# Substitutions in an antibody Fv modelled against a bacterial RidA protein

The starting design is an antibody Fv set against a bacterial RidA family protein. All structures and binding effects described here come from prediction, not laboratory testing.

Target sequence: MKIFFFALSIAVGCSTPARAQSVTHIQTQSAGIATGVWVGAKGTPAVYGNTLSQAENAFTKIQTLLKEQGLGMGDIVMMRVYMAADPAMDNKLDFAGMNTAYAKFFGTPEQPNKPARSTVQVAALVAAGALLEVEVQAARSSPSVPTQ

Starting design: VH: EVQLQESGPSLVKPSQTLSLTCSVTGDSISDDYWSWIRKFPGNKLEYMGYIFFNDETDYHPSLKSRISITRDTSKNQYYLQLNSVTTEDTATYYCASGNDLVWGAGTTVTVSS VL: DIVLTQSPATLSVTPGDSVSLSCRASQSKEAPAHWYQQKSHESPRLLIKYTSIRASGIPSRFSGSGSGTDFTLSINSVETEDFGMYFCQQEYNNRTTFGGGTKLEIK

Backbone model:
Amino acid sequence: MKIFFFALSIAVGCSTPARAQSVTHIQTQSAGIATGVWVGAKGTPAVYGNTLSQAENAFTKIQTLLKEQGLGMGDIVMMRVYMAADPAMDNKLDFAGMNTAYAKFFGTPEQPNKPARSTVQVAALVAAGALLEVEVQAARSSPSVPTQ
Amino acid sequence: EVQLQESGPSLVKPSQTLSLTCSVTGDSISDDYWSWIRKFPGNKLEYMGYIFFNDETDYHPSLKSRISITRDTSKNQYYLQLNSVTTEDTATYYCASGNDLVWGAGTTVTVSS
Amino acid sequence: DIVLTQSPATLSVTPGDSVSLSCRASQSKEAPAHWYQQKSHESPRLLIKYTSIRASGIPSRFSGSGSGTDFTLSINSVETEDFGMYFCQQEYNNRTTFGGGTKLEIK
Repeated sequence: MKIFFFALSIAVGCSTPARAQSVTHIQTQSAGIATGVWVGAKGTPAVYGNTLSQAENAFTKIQTLLKEQGLGMGDIVMMRVYMAADPAMDNKLDFAGMNTAYAKFFGTPEQPNKPARSTVQVAALVAAGALLEVEVQAARSSPSVPTQ
Repeated sequence: EVQLQESGPSLVKPSQTLSLTCSVTGDSISDDYWSWIRKFPGNKLEYMGYIFFNDETDYHPSLKSRISITRDTSKNQYYLQLNSVTTEDTATYYCASGNDLVWGAGTTVTVSS
Repeated sequence: DIVLTQSPATLSVTPGDSVSLSCRASQSKEAPAHWYQQKSHESPRLLIKYTSIRASGIPSRFSGSGSGTDFTLSINSVETEDFGMYFCQQEYNNRTTFGGGTKLEIK
């Protein structure tokens, strides 16, 4: 199988309502890479939700944006998860909640691929009430775009 | 594919310390949480505790006074230490990954004089 | 602490029967359940993760469902290799609890 990559350029911040989110595609001679950081929080602090709901939101945002680029969750090659302590969990990380969300998108019969993943605890995220941010790098493994 | 394998003594005398090693291959223990579980005669399972990637631990309340879980990321191993064992600690001991829900083969430890 | 109660303790069936195994939590924490099979002298085998997701390599005759306090493992058309112990597990607040098990045996 030949790996065939395309560059995709996405303007940051000016074209979307999700202000803490960006997707950047880096083209090399044979590769296009989708990268960015997806914040789990949605709406206002009063409705951001717990770690589980923020993780579901982050992974859903990633899936949607990858699909717009002709990629799926199985094309993710690197994932970094940044977690803050969850007040609802006595200020501990809710790692089980994050993994409950993760398991809906990775390691299923329909999507069996799991990326290399690193998880770190941070003191806080930029948005008040945000408990999770996810950074991914995704790459197209073969050219399948119908129109170029 | 992650694989876990327990090692340590099969026989320990009462009042001594039980020490077990879990060797992990196919993944790094620098992410996720890593658990010890035991199965008693009679098929009852007990979750003993875990060590987290930031070295935080959490232990079953009945074991807190005598359990220690530690790790060595350079060897990709984590460890169980259970102090002051009695015959009631006779069990099959398993290590397990938290994220992948994969268990080791298990090692049977008998506590008797 | 959450207590998981599995019922029945023993279920005697003929191969080809369809069965349901129950796992009930003492309180709802919106936490998923996992299901394991364990045969003699073997480590537990993951069947269902996160309430309803079949693990890799598990036959489609196994399925899971539930929410709140009530979780069910279903086995359609039990085969002779399915006899053994079945355990449910739940995680909440980074703590894990196991049910007491259900023994599935030949009638």

Numbering runs sequentially along each chain. Heavy Y33, F52 and F53 gather around target F95, while heavy D31 and N54 hydrogen-bond to target strand residues T119 and Q121. Light Y50 lies against a target helix, and light N93 and N94 reach a target loop at M89 and L93. Each variant is compared with the parent sequence, the best design so far.

## Heavy N99T and light P32Y

Heavy N99, in CDR-H3, grazes target N99 and R117, and light P32 grazes target T100. What do threonine and tyrosine do here?

The variant ranks higher and becomes the parent sequence. Heavy T99 hydrogen-bonds to target N99 and R117 and packs against target N99 and Y102, while light Y32 rests on target T100. Either closer fit could explain the gain.

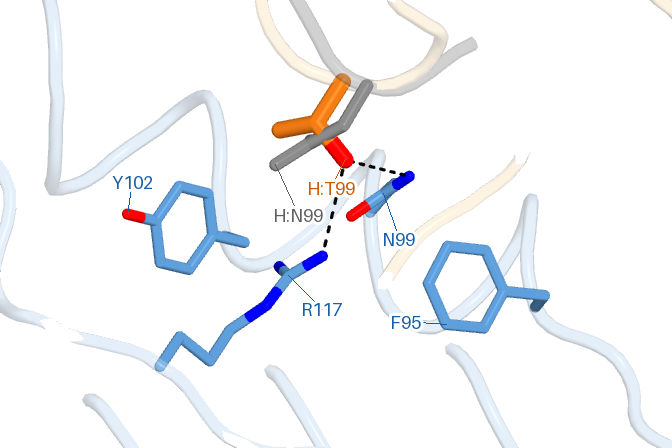
Heavy N99T near target F95, N99, Y102 and R117, with the old side chain gray, the new one orange and the target blue. These views use one predicted model apiece and draw its polar contacts as dashes; the description keeps to bonds found in a majority of the models.

## Light Y50H and S56Q

In CDR-L2, light Y50 covers target N99, T100 and A103, and light S56 bonds backbone to backbone with target G107. How do histidine and glutamine compare?

The variant is inferior by the score and is dropped. It has no reliable pose. Histidine may cover the helix less well, though either substitution could be responsible.

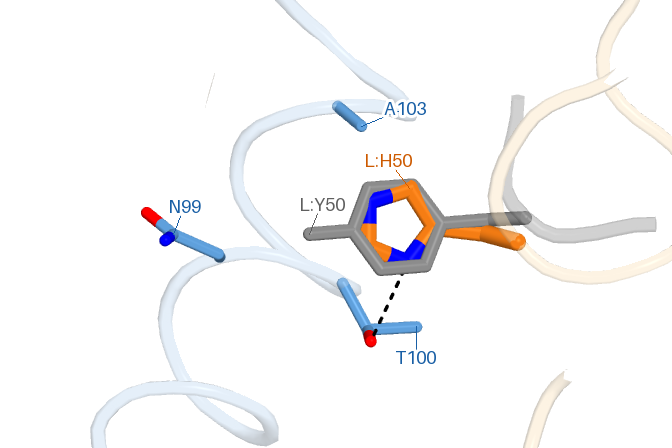
Light Y50H near target N99, T100 and A103.

## Light Y32P, I53Q and R54L

Light Y32 touches target T100, light I53 touches target A103 and K104, and light R54 touches target P109. What follows from replacing all three?

The ranking is about level, so the parent sequence stays. Light P32 still meets target T100, light Q53 hydrogen-bonds to the target A103 backbone, and light L54 makes no lasting contact. Heavy D58 gains a salt bridge as heavy D31 loses one, so the changes may cancel.

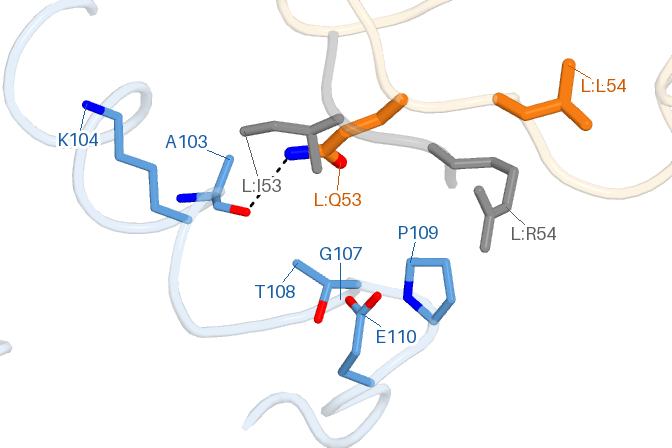
Light I53Q and R54L near target A103, K104 and G107 through E110.

## Heavy T99F and L101F

Heavy T99 bonds to target N99 and R117, while heavy L101 has no regular contact. What happens with two phenylalanines?

The variant underperforms badly in silico and is discarded. No dependable pose emerges. Phenylalanine lacks threonine's hydroxyl, and the rings may crowd CDR-H3.

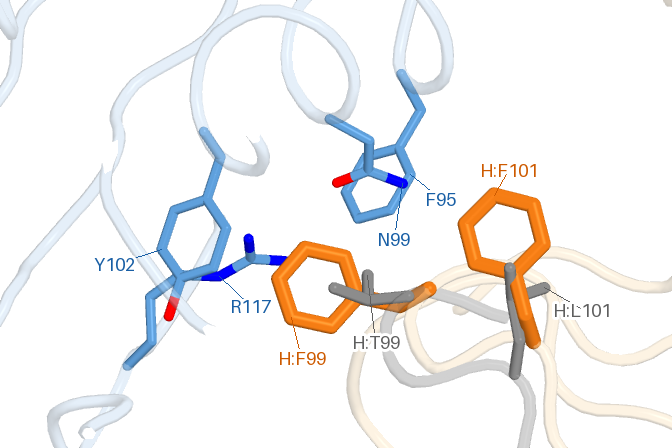
Heavy T99F and L101F near target F95, N99, Y102 and R117.

## Heavy F53L with light Y32N and Y50G

Heavy F53 packs against target L93, F95, T119 and V120, and light Y32 and Y50 lie on the target helix. How do smaller side chains fare?

They are predicted to weaken binding greatly and are not kept. The model cannot place the Fv with confidence. Losing three aromatic rings probably removes too much packing, though their individual shares are unknown.

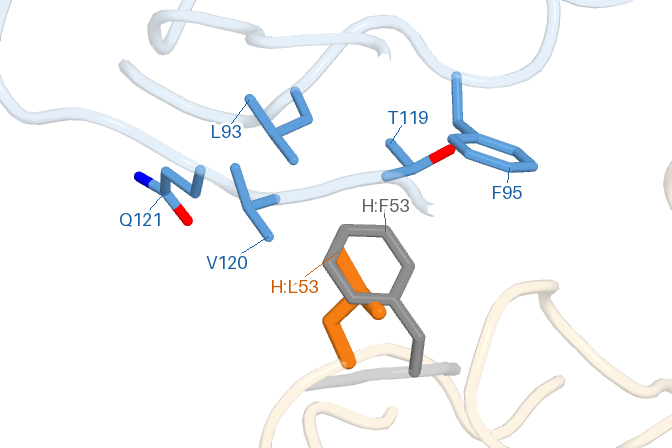
Heavy F53L near target L93, F95, T119, V120 and Q121.

## Light I53T and E91D

Light I53 rests on target A103 and K104, and light E91 brushes target A96. Does trimming them matter?

The variant ranks far lower and is set aside. Its pose is uncertain, and these modest contacts do not readily explain so large a fall.

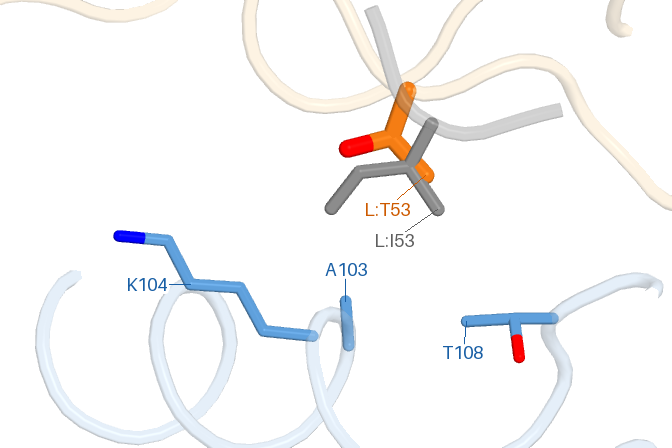
Light I53T near target A103, K104 and T108.

## Light R54V

Light R54 leans on target loop residue P109. What does valine do in its place?

The modelled interface deteriorates, so arginine stays. Valine only skims target P109, and light K49 loses a hydrogen bond to the target F106 backbone. Shorter reach may matter, although leucine appeared here in a level variant with other substitutions.

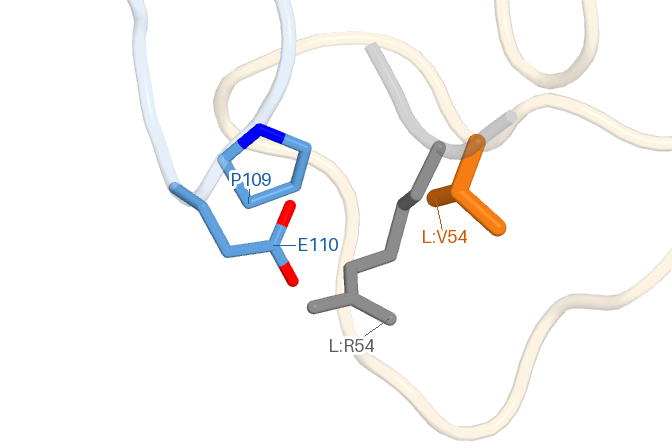
Light R54V near target P109 and E110.

## Heavy T99D

Heavy T99 hydrogen-bonds to target N99 and the positively charged target R117. How does aspartate compare?

It is far inferior by the score and is not retained. No trustworthy pose remains, despite the possibility of a salt bridge. The asparagine, threonine, phenylalanine and aspartate results together suggest that this site suits a small, neutral, polar residue.

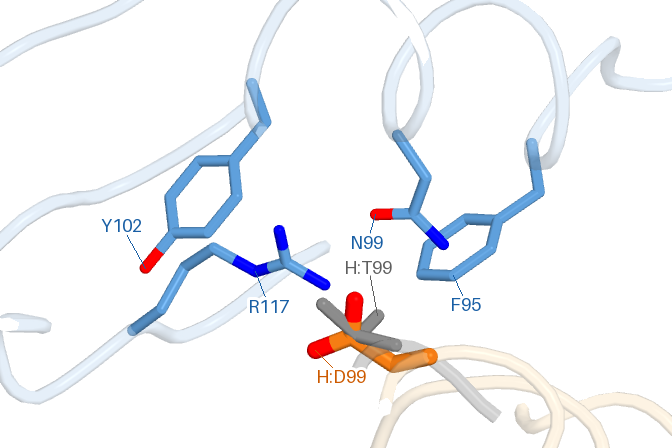
Heavy T99D near target F95, N99, Y102 and R117.

## Heavy F52L and light Y32P

Heavy F52 sits on target L93 and F95, and light Y32 on target T100. What comes of leucine and a return to proline?

The variant outperforms in silico and becomes the parent sequence. Both new residues keep those partners. Heavy E56 and D58 now engage target K92, while heavy D31 loses strand contacts. Leucine may let CDR-H2 settle closer to the target loop, but its effect is not isolated.

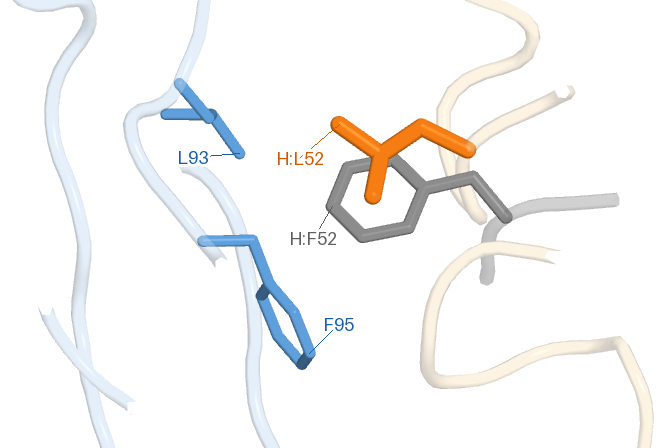
Heavy F52L near target L93 and F95.

## Heavy I29R with light I53Q and N93K

Heavy I29 has no regular contact, light I53 now only skims target A103 and G107 through P109, and light N93 touches target M89. What do longer polar side chains do?

The modelled interface improves, and all three are kept. Light Q53 bonds to the target A103 backbone and packs against target T108 and P109, while light K93 stays on target M89. Heavy D31 regains its strand contacts. These gains may outweigh placing heavy R29 near the like-charged target R117.

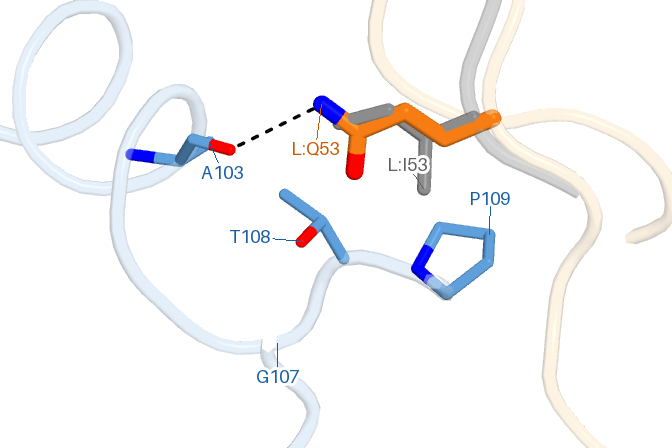
Light I53Q near target A103, G107, T108 and P109.

## Heavy Y33R and F53K

Heavy Y33 and F53 both press on target F95, with heavy F53 also touching target L93, T119 and V120. What is the effect of two positive charges?

The pair is predicted to weaken binding sharply and is dropped. No convincing pose is found, probably because charged groups suit this largely hydrophobic patch poorly.

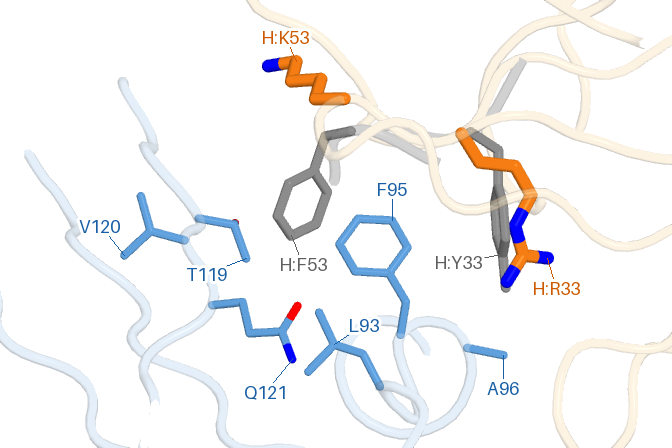
Heavy F53K and Y33R, laid onto the earlier design's pose, near target L93, F95, A96, T119, V120 and Q121.

## Light E91I

Light E91 now packs against target A96. Does a hydrophobic side chain change things?

The score is essentially unchanged, and glutamate stays. Isoleucine keeps the contact, while light N94 loses hydrogen bonds to the target F95 and A96 backbone. The negative charge appears dispensable.

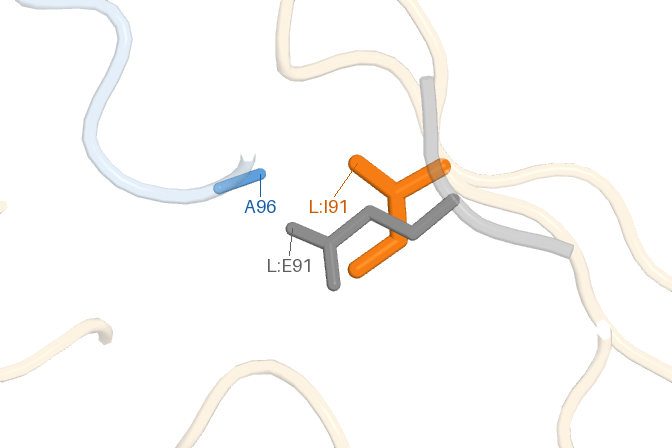
Light E91I near target A96.

## Light T96S

Light T96, in CDR-L3, has no consistent target contact. Does removing its methyl group matter?

The variant is superior by the score and becomes the parent sequence. Serine also stays off the target, and light E91 stops packing on target A96. The contacts do not explain the gain, which may be indirect.

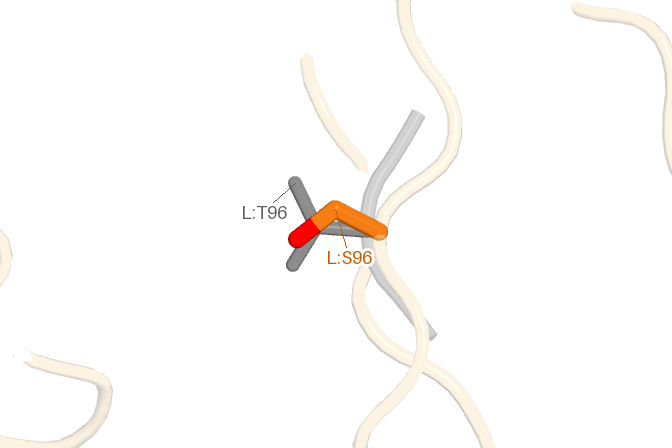
Light T96S, with no target residue close enough to draw.

## Heavy D31S and L52V

Heavy D31 packs against target S118 and T119 and bonds to both the backbone and side chain of the latter. Heavy L52 touches target L93 and F95. How do serine and valine fare?

The variant ranks far lower and is discarded. Neither new residue holds a steady contact, and heavy E56 and T99 lose hydrogen bonds. Shortening both side chains plausibly loosens two anchors at once.

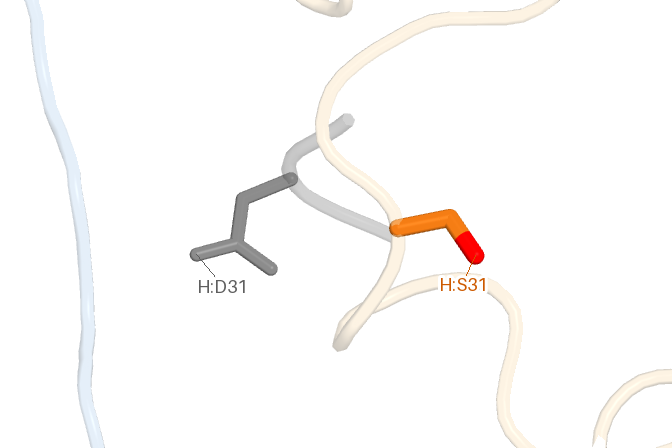
Heavy D31S, with the old binder laid onto the new pose and no target residue close enough to draw.

## Heavy R29E and L52F

Heavy R29 now hydrogen-bonds to the backbone of target R117, despite their like charges, and heavy L52 touches target L93 and F95. What follows from reversing the charge and restoring the ring?

The modelled interface deteriorates severely, and the parent sequence stands. Heavy F52 keeps both partners, but heavy E29 merely grazes target K114, and heavy D31 loses its hold on target T119. Earlier parent sequences accommodated phenylalanine, so glutamate is the likelier cause, though it is not tested alone.

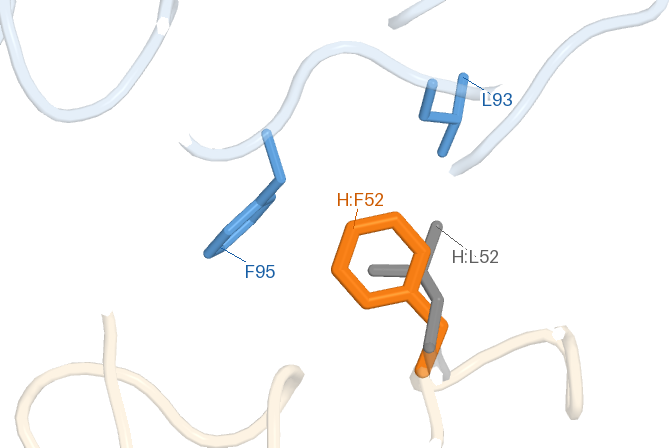
Heavy L52F near target L93 and F95.

## What this target wants from a binder

The best design carries heavy I29R, F52L and N99T with light I53Q, N93K and T96S. It ranks far higher than the start, and its predicted interface is confident.

Final design: VH: EVQLQESGPSLVKPSQTLSLTCSVTGDSRSDDYWSWIRKFPGNKLEYMGYILFNDETDYHPSLKSRISITRDTSKNQYYLQLNSVTTEDTATYYCASGTDLVWGAGTTVTVSS VL: DIVLTQSPATLSVTPGDSVSLSCRASQSKEAPAHWYQQKSHESPRLLIKYTSQRASGIPSRFSGSGSGTDFTLSINSVETEDFGMYFCQQEYKNRSTFGGGTKLEIK

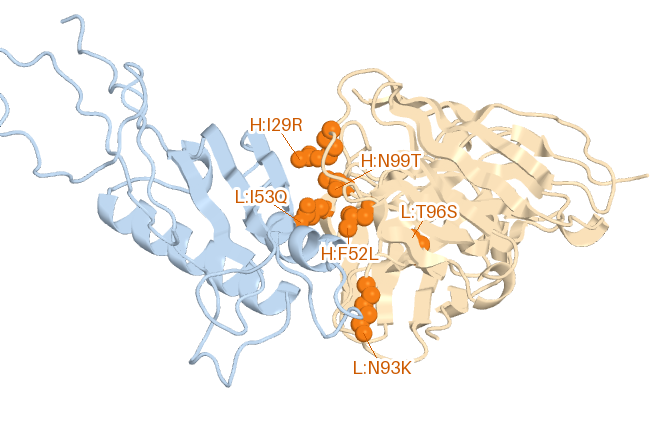
The whole final complex, with the target pale blue, the binder pale orange and side chains that differ from the start as orange spheres.

The predictions favor hydrophobic cover around target L93 and F95, supplied by aromatics at heavy 33 and 53 and leucine at heavy 52. Along the target strand they favor hydrogen bonding: heavy R29 to the R117 backbone, heavy D31 to T119 and heavy N54 to Q121. Heavy 99 does best with a small, neutral threonine facing target N99.

On the light chain, the favored design lays Y50 across the target helix, bonds Q53 to the target A103 backbone and uses K93 and N94 to hold target backbone at A88, L93, F95 and A96. Serine is preferred to threonine at light 96.

The predictions argue against aspartate at heavy 99 and valine at light 54. On evidence from combined substitutions, they also discourage bulk in CDR-H3, charges against target F95, and shrinking heavy D31, L52, F53 or light Y50. Charge alone is a poor guide, since both variants adding an acid near target R117 rank far lower.